Minibinder design against a Bacteroidota 6-carboxy-5,6,7,8-tetrahydropterin synthase

Target sequence: MTKVRITKEFSFECAHSLYGYDGKCSQLHGHSYRFFVTIKGSPLVSSDSPKGGMLADFRDLKDMVNKIIVDKFDHALVLMEGTPLSSELSQAYTNVIITPFRPTTENLITHFASLISAEISSHPKFAHTELFSLKLHETSTSYVEWYAEDNK

Starting binder, 75 residues: GYEEEIDRRVGSSYAQHMARVAVAMALVMPGDPDDLLAPENYDLGEPFADPEDGITEEEFFELARRIVRERRAQQ

Structure prediction before any mutation:
Amino acid sequence: MTKVRITKEFSFECAHSLYGYDGKCSQLHGHSYRFFVTIKGSPLVSSDSPKGGMLADFRDLKDMVNKIIVDKFDHALVLMEGTPLSSELSQAYTNVIITPFRPTTENLITHFASLISAEISSHPKFAHTELFSLKLHETSTSYVEWYAEDNK
Amino acid sequence: GYEEEIDRRVGSSYAQHMARVAVAMALVMPGDPDDLLAPENYDLGEPFADPEDGITEEEFFELARRIVRERRAQQ
Repeated sequence: MTKVRITKEFSFECAHSLYGYDGKCSQLHGHSYRFFVTIKGSPLVSSDSPKGGMLADFRDLKDMVNKIIVDKFDHALVLMEGTPLSSELSQAYTNVIITPFRPTTENLITHFASLISAEISSHPKFAHTELFSLKLHETSTSYVEWYAEDNK
Repeated sequence: GYEEEIDRRVGSSYAQHMARVAVAMALVMPGDPDDLLAPENYDLGEPFADPEDGITEEEFFELARRIVRERRAQQ
């Protein structure tokens, strides 16, 4: 009967470089991202579980998203595959992530949705839930949203 | 090394990250540090902290350019 949504907010600081080797410094962009993850479902039955009445423990949601996304992308330099000097940059900077897509906010949020959906579907703690939406703020006034209903 | 100087001079985690990345990129790129570390090539997304908390954007680029010149001279 009752369906609820729960949302957890995360933050991470990430840089990416747009390709533009033209004899000048690459165009470096950076953001303090704010990232919102919303899952939905029916809360667990309370009578026989220490987590009864919860859709999911916020701590478990936090730990999952930190492990697969935030801990990897926080303080990262994200480069698209094929970016000039990417091998040299990976040697010069300790946290470089190479992606097969240009790391726009739209592509990042789509990638994050794929990662979270896969984790939710394989993890017993989330088996009764589904990813509902994501929101990724690249600035205080600019954000991208992803909804499961839009991407079936 | 210069990472420690960045950490001392730059007051926020975000600005420290951006400084370290900017220096690393400029060290692997050919060209004059004045051109590579020109403010128009960067979109930092957020203003730098209050001057009392760290350095200004101008000081940020001056620090990065100096570090790159010093590192290139040593290599």

The site combined target strand residues (E13 to A15, L28 to H31, A76 and L77), neighbouring loops bearing S26, H75 and Y93, and a helical patch around E88 and L89. The binder laid its second helix across this surface, while its loop at positions 41 to 43 made backbone hydrogen bonds with target L28 and G30. All structures and effects described here came from computer modelling of the interface, not from measurement.

Every swap was in the binder, and each numbered mutant was made from the running best and compared with it.

1. Swapping H to F at position 17, Y to F at 42 and E to R at 57 gave a mutant predicted to bind better, which became the running best. In the second helix, binder H17 had hydrogen bonded to target Y93 and the A76 backbone. F17 gave up those bonds but kept the contacts with target E13, C14, H75, A76 and Y93, and added A15. Binder F42 still lay against target L28, and position 57 stayed off the interface. A larger, nonpolar ring at 17 may have filled its pocket better, though no swap was tested alone.

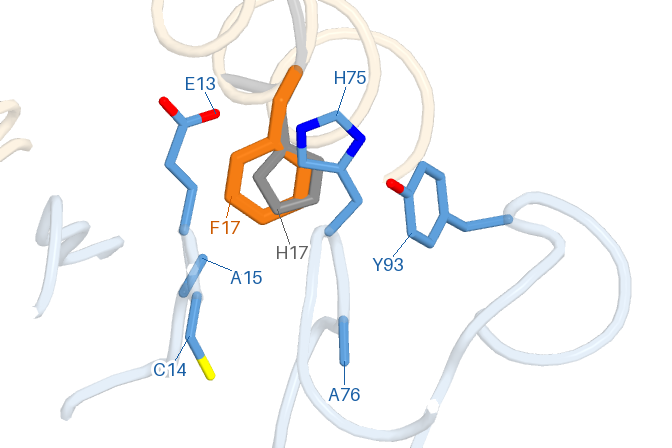
H to F at binder position 17 near target E13, C14, A15, H75, A76 and Y93, with the old side chain gray, the new one orange and target residues blue. Only one of the repeated predictions is pictured each time, with dashes for its possible hydrogen bonds; some don't hold up in repeat predictions, and the text doesn't count them.

2. With F to Y at position 17, V to I at 21 and L to Q at 44, predicted binding was about the same, and the running best stood. The hydroxyl-bearing Y17 added hydrogen bonds to the backbone of target A15 and A76, while binder I21 met target L28, L77 and Y93 as valine had. Binder S13 and Y14 lost hydrogen bonds to target E13, so gains and losses may have cancelled.

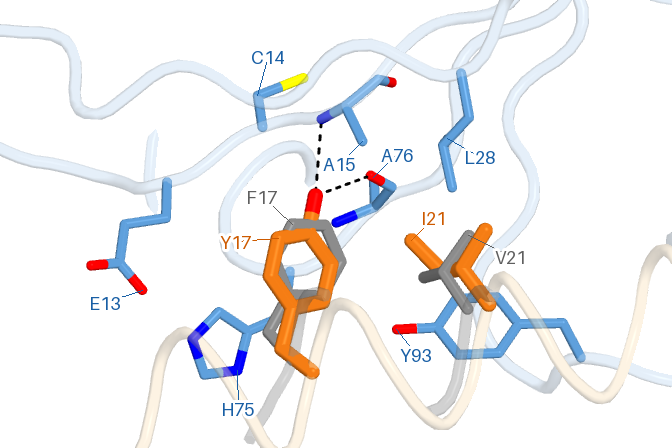
F to Y at binder position 17 and V to I at 21, with target A15, L28, A76 and Y93.

3. A to L at position 22, M to Y at 25 and N to T at 41 left predicted binding essentially unchanged, and were not kept. Binder M25 had rested against target L28 and L89, whereas Y25 only grazed C25 and L89. Binder T41 lost the asparagine's hydrogen bonds to target S26 and L28, and L22 remained marginal. The contacts did not explain why these losses were tolerated.

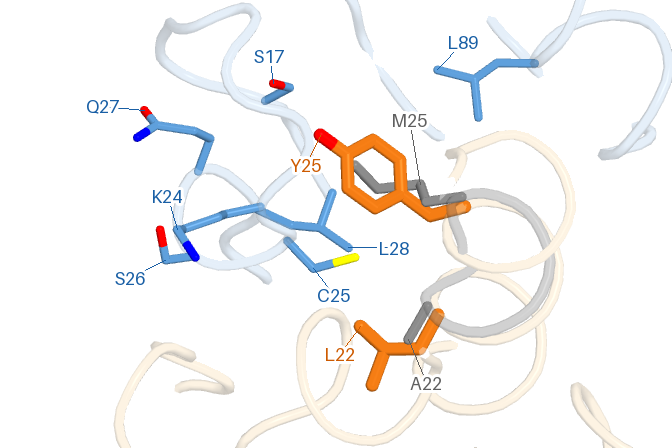
M to Y at binder position 25 and A to L at 22, with target C25, S26, L28 and L89.

4. The mutant with A to V at position 24, V to P at 28 and L to F at 36 was predicted to bind worse and was dropped. Binder V28 had covered target L85, E88 and L89, but proline made no lasting contact. Binder V24 lost alanine's contact with target A92, and F36 sat clear of the target. Proline lacks the backbone NH that a helix needs, so it may have disturbed the end of the second helix.

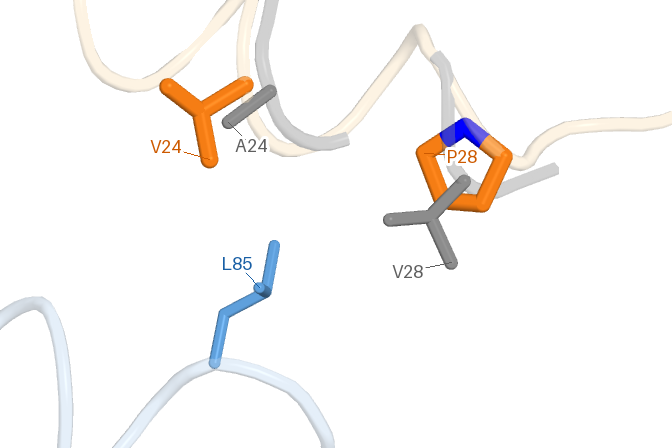
V to P at binder position 28 and A to V at 24 near target L85, with the old binder laid onto the new pose.

5. R to M at position 9 and M to L at 25 produced a mutant predicted to bind better, and both were carried forward. Position 9, in the first helix, was off the interface before and after. Binder L25 touched target L28 and L89 just as methionine had, a natural setting for an aliphatic side chain. Elsewhere, binder R20 reached target Y93 and binder E46 hydrogen bonded to the S140 backbone, while some bonds to target E13 went. The gain could not be assigned to either swap.

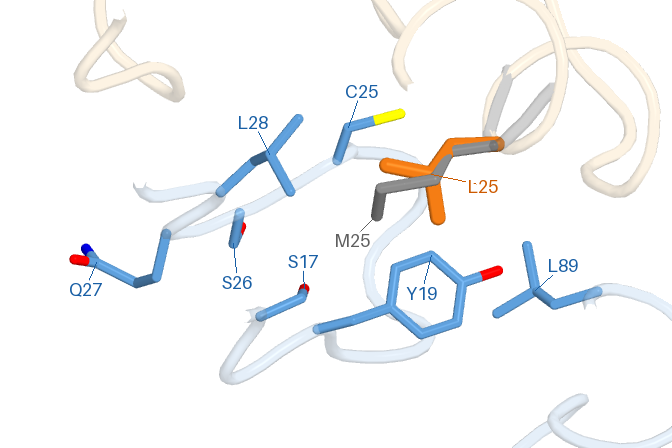
M to L at binder position 25, with target C25, S26, L28 and L89.

6. After F to E at position 17 and M to T at 18, the binder was predicted to bind far worse, and the swaps were discarded. The model could not place it reliably, so no new contacts could be read. Binder F17 had filled the pocket running from target E13 to Y93, and M18 had covered target L28 and G30. A carboxylate beside target E13 and a shorter side chain at 18 could both have been costly.

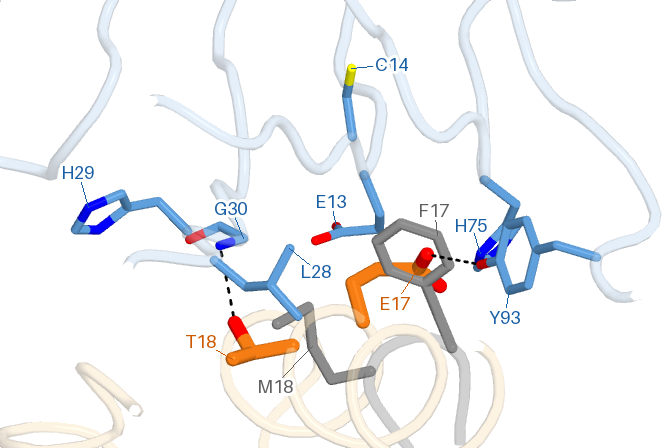
F to E at binder position 17 and M to T at 18, with target E13, C14, L28, G30, H75 and Y93.

7. R to F at position 20 with N to P at 41 was predicted to bind far worse and was set aside. No dependable binding arrangement emerged. Binder R20 had leaned on target Y93, and N41 had bonded backbone to backbone with target L28. Mutant 3 had lost that bond without penalty, so proline's constraint on the loop, or the ring at 20, seemed a likelier cause.

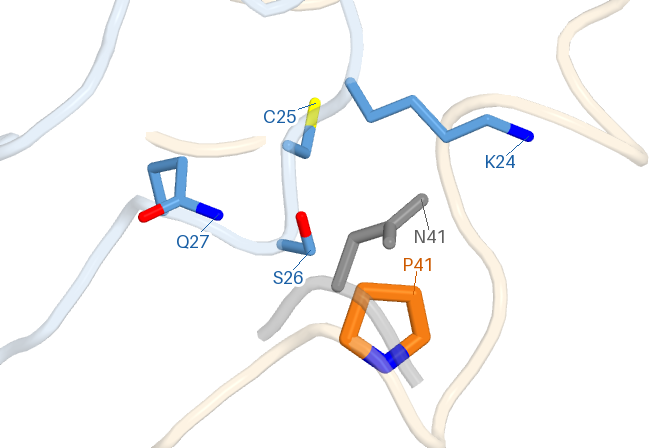
N to P at binder position 41, with target K24, C25, S26 and Q27.

8. Swapping L to M at position 25 and L to F at 36 made little difference to predicted binding, so the running best was retained. Binder M25 kept target L28 and L89 and added L77, while F36 lost a faint touch on target C25. Leucine and methionine therefore looked roughly interchangeable at 25, which cautioned against crediting leucine alone for mutant 5.

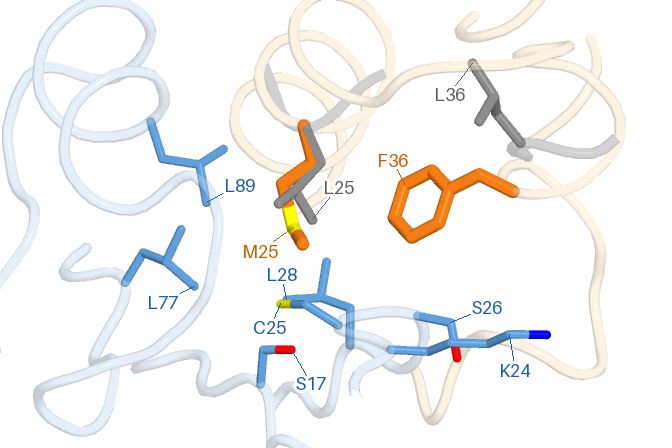
L to M at binder position 25 and L to F at 36, with target C25, L28, L77 and L89.

9. The pair F to N at position 17 and M to G at 18 was predicted to bind far worse and was not adopted. Its placement on the target was too uncertain to interpret. Asparagine offered less surface than a ring for the pocket by target H75 and Y93, and glycine left no side chain to cover target L28. As in mutant 6, losing nonpolar bulk at both positions probably mattered.

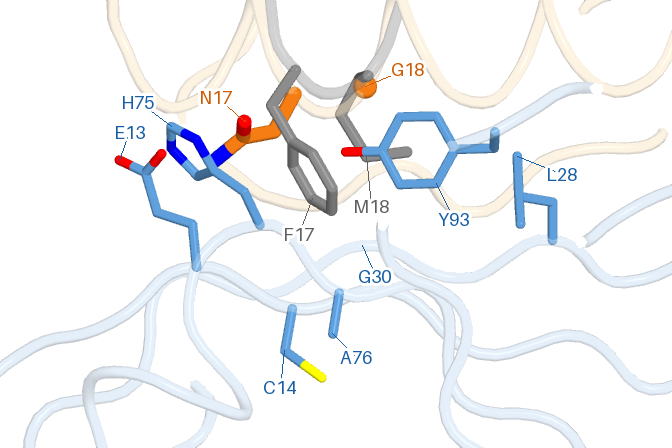
F to N at binder position 17 and M to G at 18, laid onto the earlier design's pose, with target E13, L28, G30, H75 and Y93.

10. Predicted binding held about level with Y to W at position 2 and S to R at 13, and neither was kept. Both aromatics at 2 merely brushed target A92. At the start of the second helix, binder R13 lay against target H75 in place of serine's hydrogen bond to it, suggesting that this bond was replaceable.

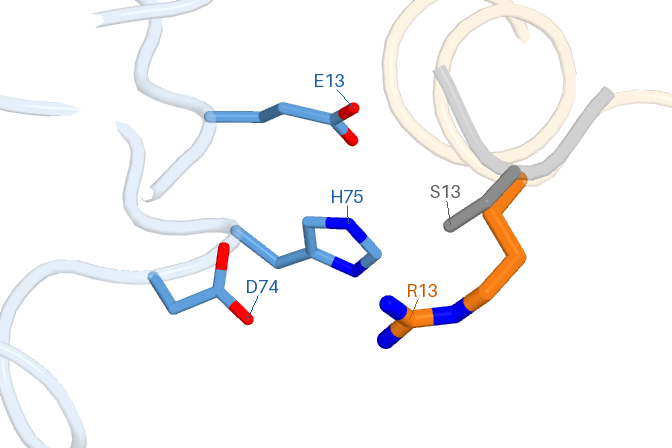
S to R at binder position 13, with target E13, D74 and H75.

11. A to S at position 49 and A to R at 73 had no appreciable effect on predicted binding, and the running best remained. Neither the loop position 49 nor position 73 in the third helix engaged the target, before or after.

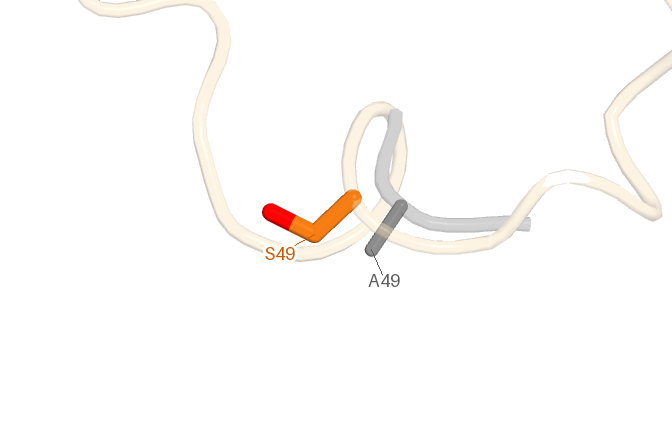
A to S at binder position 49, with no target residue close enough to draw.

12. A mutant combining Y to T at position 2, V to T at 21 and A to I at 24 was predicted to bind far worse and went no further. Binder T21 kept valine's neighbours, target L28, L77 and Y93, and gained a hydrogen bond to Y93. Binder I24 touched target Y93 as well as A92, while T2 lost its faint contact and R20 left Y93. Burying a hydroxyl among leucines, or crowding position 24, may have outweighed the new contacts.

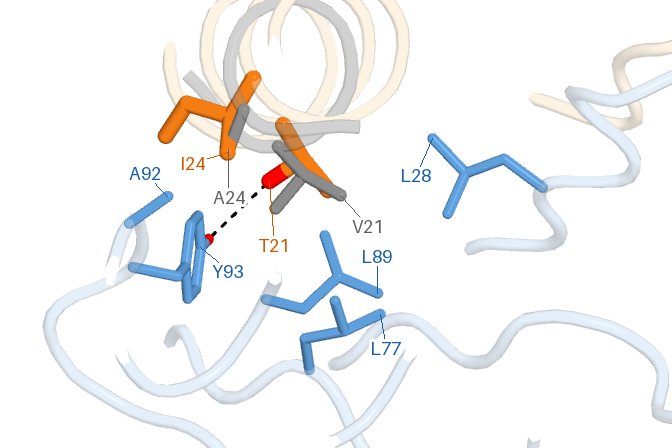
V to T at binder position 21 and A to I at 24, with target L28, L77, A92 and Y93.

13. With Y to M at position 14 and V to I at 21, the binder was predicted to bind far worse, and both swaps were dropped. Binder M14 lay along target E13, G30 and H31 but lacked tyrosine's hydrogen bonds to the G30 and H31 backbone. The binder loop also lost backbone bonds at N41 and D43. I21 kept valine's contacts and had been tolerated in mutant 2, which pointed to the loss of Y14 as the likelier cause.

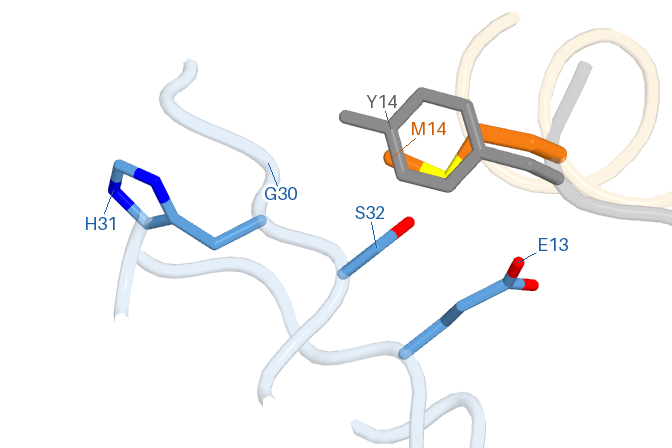
Y to M at binder position 14, with target E13, G30, H31 and S32.

14. V to I at position 10 and A to D at 49 yielded a mutant predicted to bind better, and it took over as the running best. Both positions were in binder loops and had no consistent contact with the target in either form. The contacts did not explain the gain, although an indirect effect on loop shape was possible.

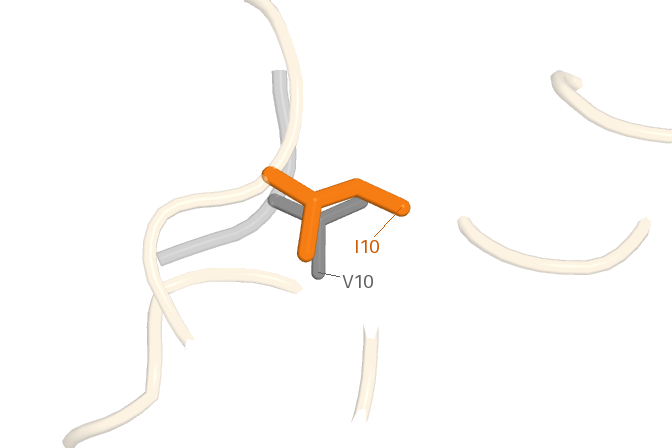
V to I at binder position 10, with no target residue close enough to draw.

15. Swapping Y to G at position 14 and L to I at 25 gave a binder predicted to bind far worse, which was discarded. Binder G14 only skimmed target E13, losing the ring's contacts and hydrogen bonds at G30 and H31. Binder I25 kept target L28 and L89 and added C25. Together with mutant 13, this suggested that the missing tyrosine was chiefly responsible.

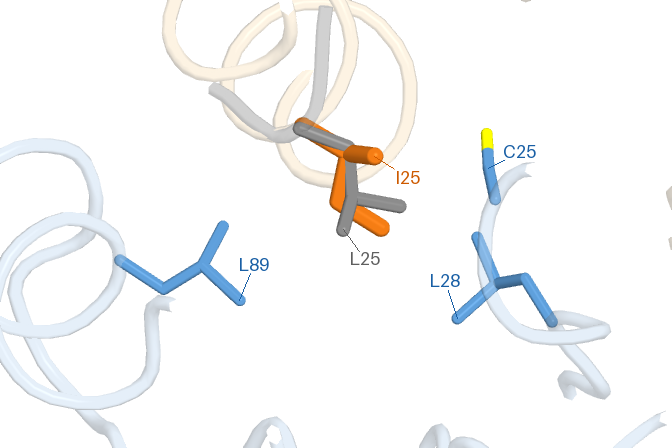
L to I at binder position 25, with target C25, L28 and L89.

16. M to Q at position 18 together with L to M at 25 was predicted to bind worse and was not retained. Binder M18 had sat firmly on target L28 and G30, whereas Q18 made only glancing contacts there and nearby. Binder M25 kept target L28 and L89 and had been tolerated in mutant 8, so the polar amide at 18 was the more probable cause.

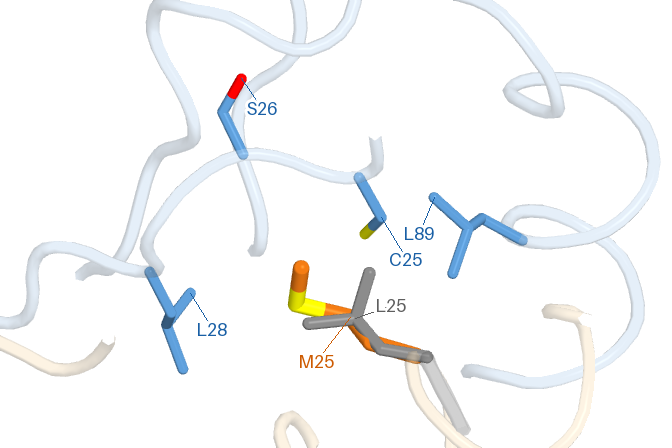
L to M at binder position 25, with target C25, S26, L28 and L89.

17. The binder carrying R to H at position 20 and L to F at 44 was predicted to bind worse, leaving the running best in place. Binder H20 still met target Y93, and F44, like leucine, hardly reached target G30. The contacts gave no explanation for the decline.

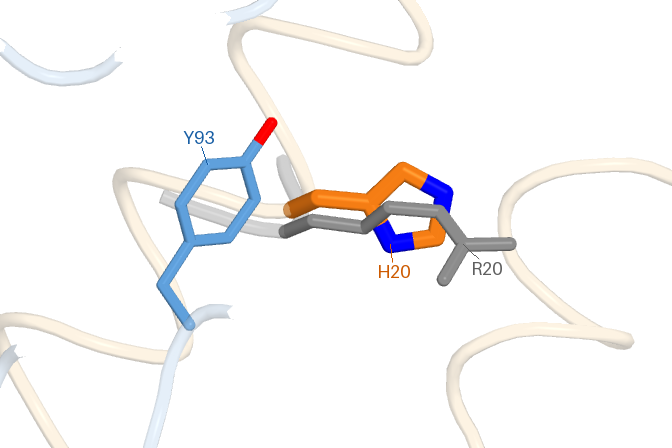
R to H at binder position 20, with target Y93.

18. With V to L at position 28 and M to I at 29, the mutant was predicted to bind worse and was dropped. At the end of the second helix, binder L28 kept target E88 and L89 and added A92. Binder I29 exchanged methionine's contact with target C25 for Y19 and L85. Touching more of the target did not help, perhaps because the new shapes fitted this edge less well.

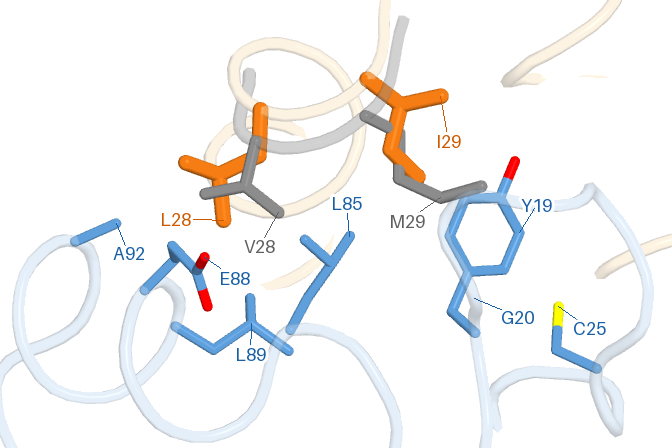
M to I at binder position 29 and V to L at 28, with target Y19, C25, L85, E88, L89 and A92.

19. A to H at position 24, D to S at 43 and L to Y at 44 gave a mutant predicted to bind far worse, and none was kept. The model found no trustworthy position for the binder. Binder D43 had hydrogen bonded to target H29 and, through its backbone, to L28 and G30, while the small A24 had faced target A92. Losing the aspartate or adding bulk at 24 or 44 could each have been responsible.

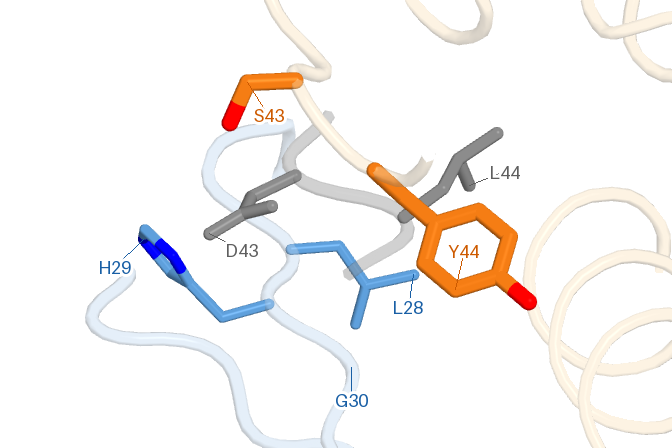
D to S at binder position 43 and L to Y at 44, laid onto the earlier design's pose, with target L28, H29 and G30.

The overall best was mutant 14, which was predicted to bind far better than the start and had a confidently modelled interface. It carried R to M at position 9, V to I at 10, H to F at 17, M to L at 25, Y to F at 42, A to D at 49 and E to R at 57.

Final binder: GYEEEIDRMIGSSYAQFMARVAVALALVMPGDPDDLLAPENFDLGEPFDDPEDGITREEFFELARRIVRERRAQQ

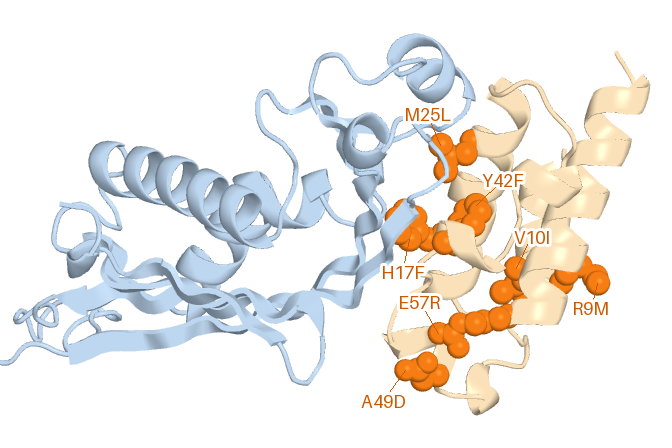
The whole final complex, with the target pale blue, the binder pale orange and side chains that differ from the start as orange spheres.

For this target, the predictions favored a mostly nonpolar helix face beside a loop paired with the target backbone, though grouped swaps made each position's preference an inference. On the binder's helix, they favored tyrosine at 14 to bond with target G30 and H31, phenylalanine or tyrosine at 17 for the pocket by target H75 and Y93, and methionine at 18 over target L28. The rest of that face suited arginine at 20, valine or isoleucine at 21, alanine at 24, leucine or methionine at 25 and valine at 28, followed by methionine at 29. In the loop, the best design had binder N41, F42 and D43 against target S26 to G30, and E46 bonded to target S140.

The predictions disfavored mutants that removed the rings at 14 or 17, put polar side chains at 18 or 21, enlarged 24, placed proline at 28 or 41, or replaced the aspartate at 43. Extra contacts or hydrogen bonds did not by themselves bring better predicted binding.